Designing a minibinder against NusB

The target is the transcription antitermination protein NusB from Gammaproteobacteria.

Target sequence: MIISDDQVQYESQEEDRPEQDELPTPARIPGGARIRARMAAVQAIYQWRMSGTDLGELILQFAQAGRLRELDREYFETLLRGVVYDVSALEGAFDPYLSRPAVQLDPVEYAILLLATFELRDRIEIPFAAIINEATNLAKTFGATDGHRFINGVLDATARSLRANEIRARK

Starting binder sequence: MTISEIIDKVEEKEGEEAAVKLLKLLKKIVSESKSQVKELKKTSKDKELMSDIEKVLDSMERDLNFAKFWLNLN

This is the structural model for those sequences.
Amino acid sequence: MIISDDQVQYESQEEDRPEQDELPTPARIPGGARIRARMAAVQAIYQWRMSGTDLGELILQFAQAGRLRELDREYFETLLRGVVYDVSALEGAFDPYLSRPAVQLDPVEYAILLLATFELRDRIEIPFAAIINEATNLAKTFGATDGHRFINGVLDATARSLRANEIRARK
Amino acid sequence: MTISEIIDKVEEKEGEEAAVKLLKLLKKIVSESKSQVKELKKTSKDKELMSDIEKVLDSMERDLNFAKFWLNLN
């Protein structure tokens, strides 16, 4: 009674049609490498701000600890350099939407805001909704309780400024 | 040496299972310590000292959260 179309209808199988696996498309293959790059970048930005460690030395430390394996290293370095070299401009982009001064933010959440704002500003090929969703996930993973709601609210407002054309097209 | 670096070293020398056990123990100790310090702060005569201790515990907790991430992916 368990005749599956997976094997029997090989020549008439429209497996390019939506199959029984409704797993999110492309969630597994190399998407994990970029997700891991963002996770590493959040930690690196946080450490850089807390310690003042030289950027090159910090990247070397991550490599020596084996933390750059199985992630998109080029993207990790893009994120880290993009934030470190432009903190003031990135903060200026999200600062108007903070409910309290940036100095009072949780240091990990501050790093997430910097990273996501860089992506919103400089990675136009990445949809703003995806950037905000991934930043919310970072906040759930590393941030304080309920920090993800704060991150989501700030980045939603920031995206309205930085991605106005993309938001208008969605209407 | 950060807690994350210590956990990395334990993984390297004693294996992943040992590093996970140490991580879980340290997370429990930090969590319980934060709860106790919060209670002590209510009646402490030196609230600034209690706040300094809380900052140390918060830093340890952040390090442990990052260490957990790396162990779960390796």

All structures and binding changes described here are computational predictions, and none has been observed experimentally.

1. The first variant is R62→P/F66→W/F69→L, all in the binder's third helix. R62 hydrogen-bonds to target Y46 and lies against P107 and V108, F66 sits among target Q43, Y46, V108 and F142, and F69 covers target M39 and F142. With these changes, the binder is expected to bind less tightly, so the starting design remains the incumbent. The variant cannot be placed reliably on the target. Proline probably distorts the helix, but the two changes in side-chain size could also contribute.

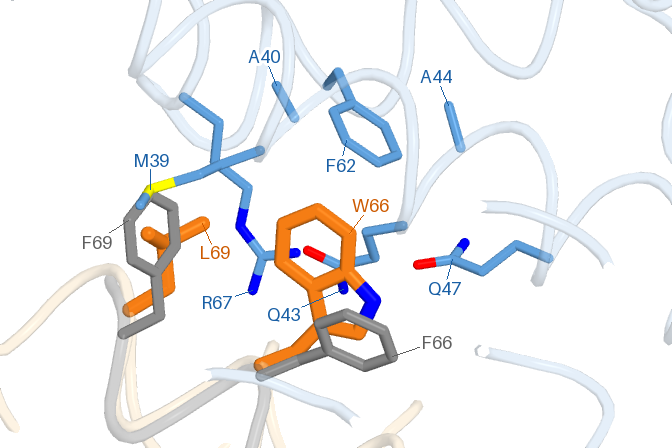
F66→W and F69→L overlaid on the earlier pose near target M39, Q43 and R67, with old side chains gray, new ones orange and target residues blue. Each close-up shows one of several predicted models, with close polar atoms joined by dashes; the description keeps to bonds found in a majority of the models.

2. E16→K/T43→I/K68→E alters binder residues in the second and third helices, none in steady contact with NusB. The variant is predicted to bind about as tightly as the incumbent and is set aside. The new side chains also stay clear of the target, which probably explains why even charge reversals matter so little.

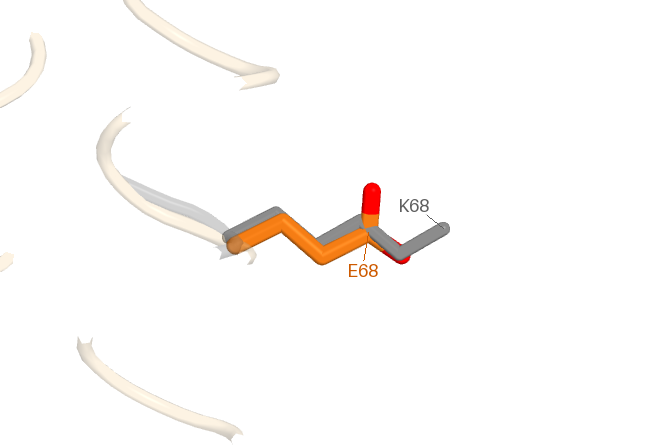
K68→E, with no target residue close enough to be drawn.

3. S4→Q/F66→I changes a first-helix serine that hydrogen-bonds to target R67, along with the phenylalanine lying against target Y46 and F142. The changes are predicted to harm binding and are dropped. No dependable binding arrangement emerges. Glutamine may be too long for the serine's bond, and isoleucine may fill the ring's space poorly, but the effects cannot be separated.

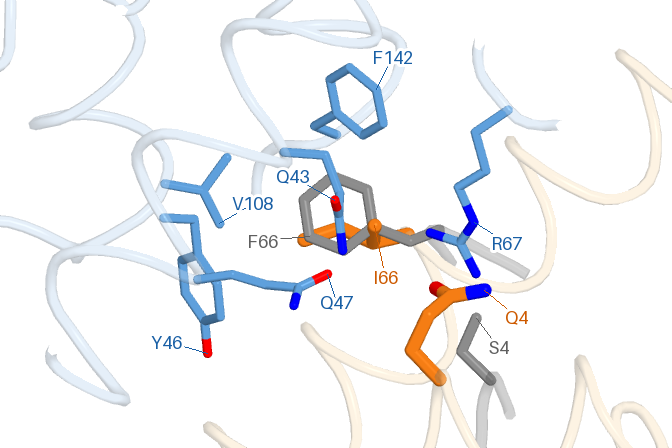
S4→Q and F66→I with target Q43, Y46, R67, V108 and F142.

4. F66→L/F69→T/L73→F/N74→T replaces both phenylalanines facing target F142, a leucine resting on target R36, and the terminal asparagine, which grazes target R69. This leaves a weaker binder in the prediction, and the incumbent stands. The variant's position on NusB is uncertain. Losing two aromatic rings from one hydrophobic patch is a plausible cause, though no single change can be blamed.

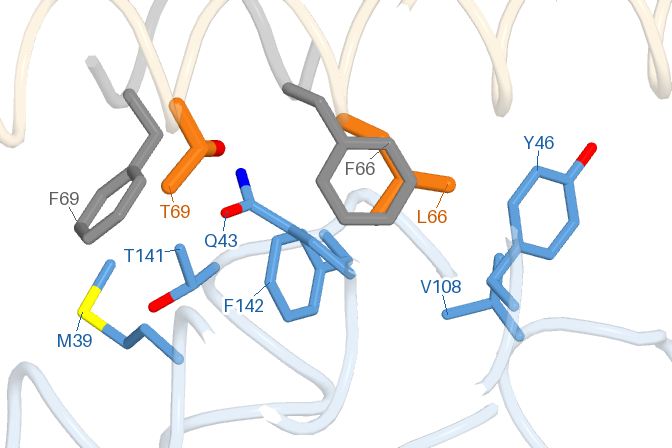
F66→L and F69→T with target M39, Y46, V108 and F142.

5. F66→M changes only the ring seated among target Q43, Y46, V108 and F142. Set against the incumbent, this variant is a weaker predicted binder and is discarded. Again there is no well-defined complex, and this time position 66 alone is responsible. Methionine is hydrophobic but flexible, so the site seems to need the flat, rigid shape of phenylalanine as well.

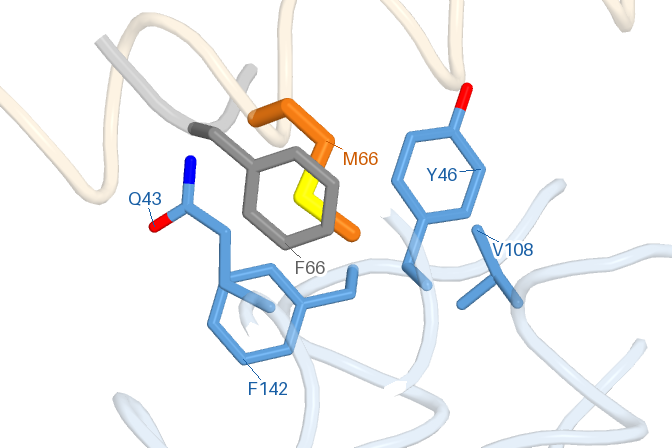
F66→M with target Q43, Y46, V108 and F142.

6. S59→N/R62→H changes two third-helix residues. S59 has no steady partner, while R62 engages target Y46, P107 and V108. What follows is a predicted enhancement of binding, and the variant becomes the incumbent. The binder shifts, and N59 forms a hydrogen bond with target Y46 that involves the backbone. H62 lies against target Y46 and V108 and hydrogen-bonds to D106. Its compact ring may suit a spot where nonpolar surface borders an acid, although the two changes share the credit.

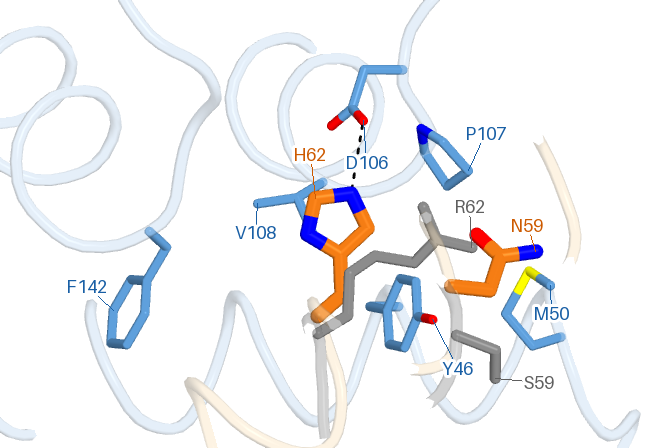
S59→N and R62→H with target Y46, M50, D106, P107 and V108.

7. N74→I changes the binder's last residue, which has no steady target contact in the incumbent. With isoleucine there, the binder is expected to bind far less tightly, and the change is rejected. The model no longer settles on a placement. The contacts do not explain so large a loss.

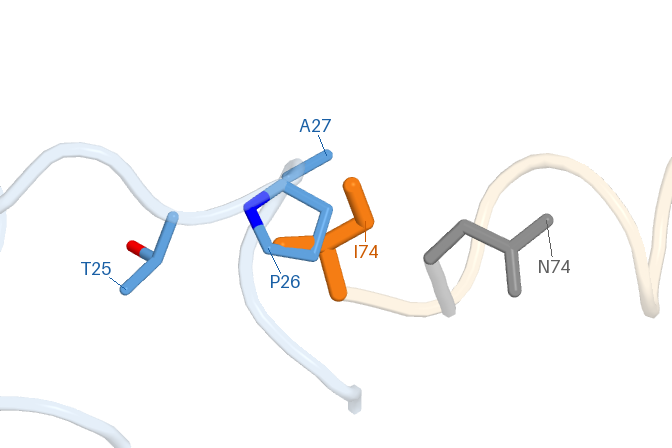
N74→I overlaid on the earlier pose beside target T25, P26 and A27.

8. L73→M changes a leucine at the end of the third helix that now leans on target I29. The modelled complex is about as tight as the incumbent's, so leucine stays. The binder moves, and M73 lies against target R36. This edge of the interface apparently accepts either aliphatic side chain, with one partner substituting for another.

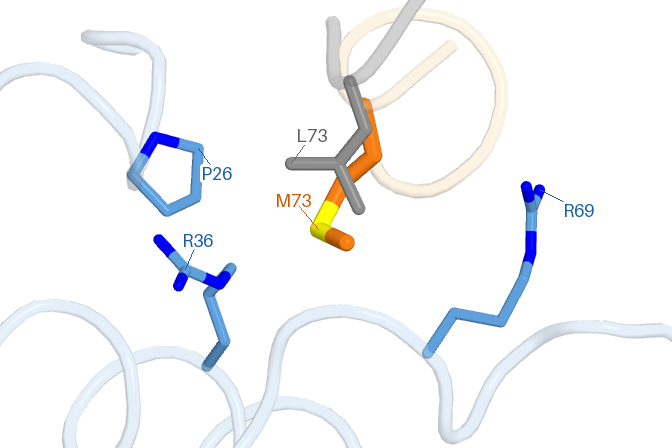
L73→M with target P26, R36 and R69, the old binder overlaid on the new pose.

9. Next comes H62→R/D63→E/W70→D/N72→F. H62 contacts target Y46, D106 and V108, while D63 brushes target Y46 and N72 brushes target P26 and A27. W70 lies against target A40, F62 and R67 and hydrogen-bonds to Q43. The set is predicted to be severely harmful and is dropped. No credible docking remains. Swapping a large indole for a small acid is the likeliest culprit, since it would remove packing and put a charge by nonpolar surface, but that change is not tested alone.

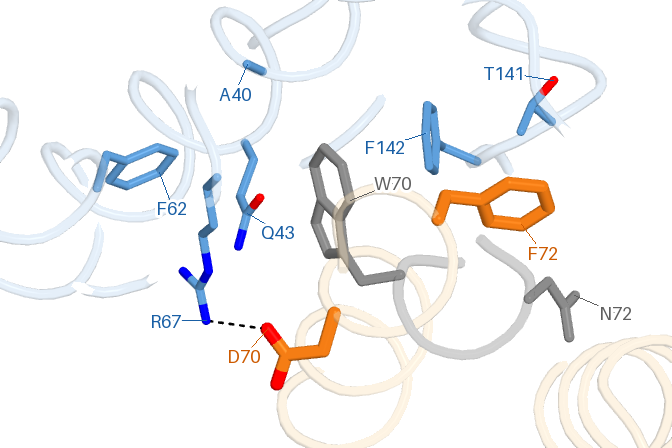
W70→D and N72→F with target A40, Q43, F62, R67 and F142.

10. E5→D shortens a first-helix acid that only skims target Q61. The change leaves a stronger predicted binder, which takes over as incumbent. The binder repositions, and D5 forms a salt bridge with target R67. Since the charge is unchanged, the gain probably comes from geometry, with the shorter side chain holding its carboxylate where the arginine can reach it.

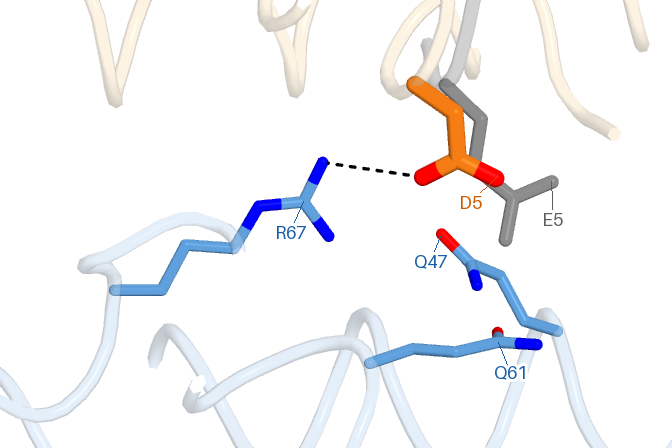
E5→D with target Q47, Q61 and R67.

11. S4→N/K9→L/I53→V changes the serine, now hydrogen-bonded to target Q43 and R67, and two residues without steady target contacts. Against the incumbent, this variant is a roughly equivalent predicted binder and is not kept. N4 bonds to the same partners, while L9 and V53 stay off the target. The binder shifts, and its T2 loses contact with target Q47. Asparagine seems able to do the serine's job.

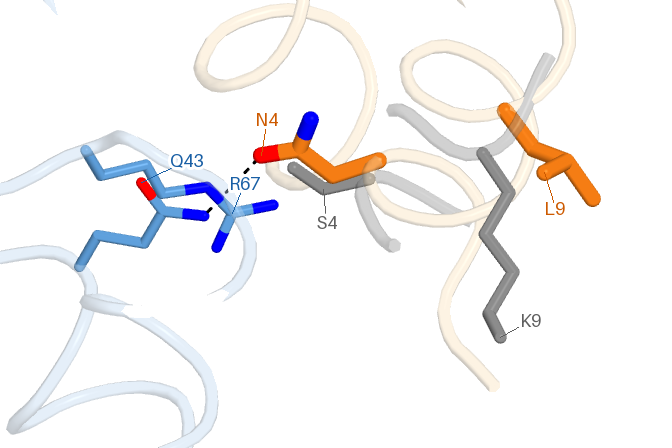
S4→N and K9→L with target Q43 and R67.

12. S4→A removes just the hydroxyl that bonds to target Q43 and R67. What follows is a predicted impairment, so serine is retained. A4 makes only glancing contact with those residues. As the binder moves, its N59 loses a hydrogen bond to target Y46, and its L73 loses the contact it has in the incumbent with target R36. A small hydrogen-bonding residue at position 4 probably helps orient the whole binder.

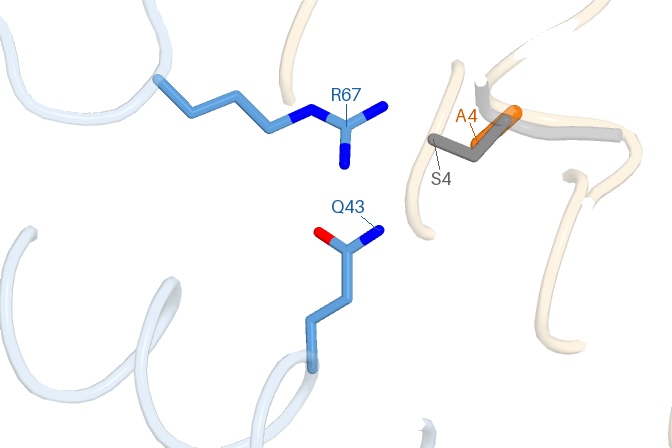
S4→A with target Q43 and R67.

13. E16→K/T43→I/D58→N changes two second-helix residues and a third-helix aspartate, none with a steady target contact. With these changes, the binder is expected to bind more tightly, and it becomes the incumbent. K16 and I43 remain uninvolved, but in the adjusted pose N58 hydrogen-bonds to target D106. The first two changes were part of the neutral variant 2, which points to D58→N without strictly isolating it. An amide can donate a hydrogen bond to D106, where an acid would likely be repelled.

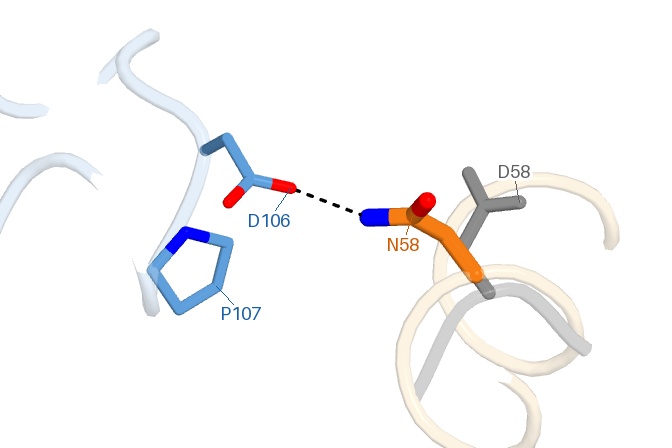
D58→N with target D106 and P107.

14. N59→I replaces an asparagine that hydrogen-bonds to target Y46, partly through backbone atoms. The complex is predicted to be less tight than the incumbent's, so asparagine stays. I59 rests against target M50, and binder V20 picks up target L23. However, the bonds from position 59 to Y46 disappear, as does the bond from binder S4 to target Q43. The new hydrophobic contacts apparently do not compensate for these polar ones.

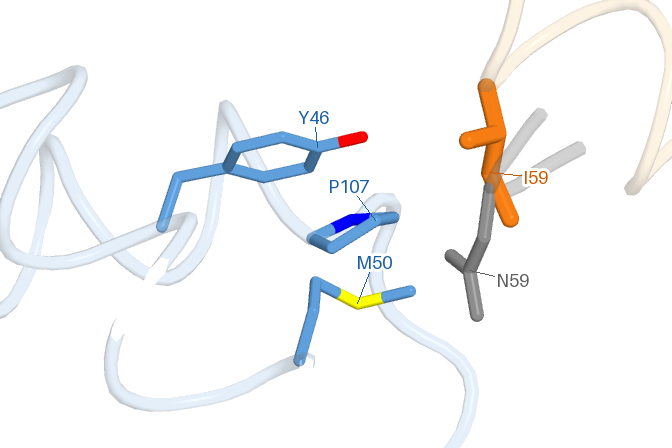
N59→I with target Y46, M50 and P107.

15. S4→N/E12→K/D52→N/F69→Y changes the serine bonded to target Q43 and R67, two acids without steady partners, and the ring covering target M39 and F142. The combination is predicted to benefit binding and becomes the incumbent. N4 and Y69 keep their predecessors' partners, K12 lightly touches target Q64 and A65, and N52 makes no steady contact. The binder shifts, and its T2 leaves target Q47. These contacts do not explain the gain. Reducing the binder's negative charge might help, but no change can be singled out.

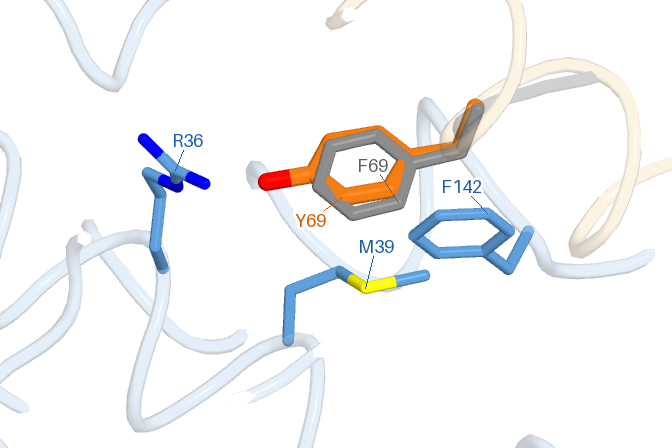
F69→Y with target R36, M39 and F142, the old binder overlaid on the new pose.

16. N4→S/D63→I/F66→V/Y69→G changes the asparagine bonded to target Q43 and R67, an aspartate grazing target Y46, and the two rings that together cover target M39, Q43, Y46, V108 and F142. This leaves a far weaker predicted binder, and the incumbent stands. The variant has no trustworthy position on NusB. Serine served well at position 4 earlier, so the lost rings are more likely responsible, perhaps compounded by glycine loosening the helix.

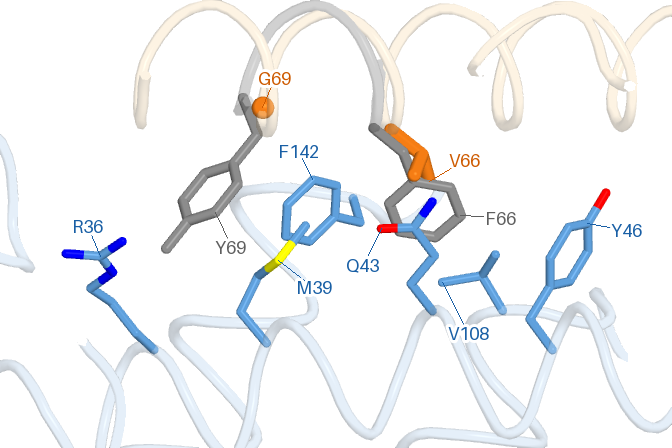
F66→V and Y69→G overlaid on the earlier pose with target M39, Q43, Y46, V108 and F142.

The best design overall is variant 15, which carries S4→N/E5→D/E12→K/E16→K/T43→I/D52→N/D58→N/S59→N/R62→H/F69→Y. It is predicted to bind far better than the starting design, with a confidently modelled interface.

Final binder sequence: MTINDIIDKVEKKEGKEAAVKLLKLLKKIVSESKSQVKELKKISKDKELMSNIEKVLNNMEHDLNFAKYWLNLN

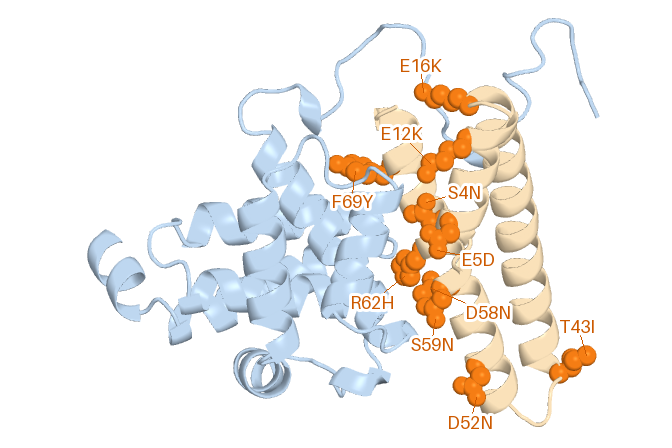
The final complex, with the target pale blue, the binder pale orange and side chains that differ from the start as orange spheres.

Against NusB, the predictions favor an aromatic core on the binder's third helix. F66 lies among target M39, Q43, Y46, V108 and F142, and every variant replacing it fares worse. Phenylalanine or tyrosine at 69 covers target M39 and F142, while W70 rests on target M39, A40 and R67 and hydrogen-bonds to Q43. Position 73, finally against target T25, accepts leucine or methionine.

Around that core, the predictions favor short polar side chains. On the first helix, serine or asparagine at 4 bonds to target Q43 and R67, and aspartates at 5 and 8 form salt bridges with R67. On the third, N58 and H62 bond to target D106, and N59 to target Y46.

They disfavor trading the aromatic rings for smaller or more flexible residues, putting nonpolar side chains at 4 or 59, and placing isoleucine at 74. An acid at 58, facing target D106, is probably also best avoided.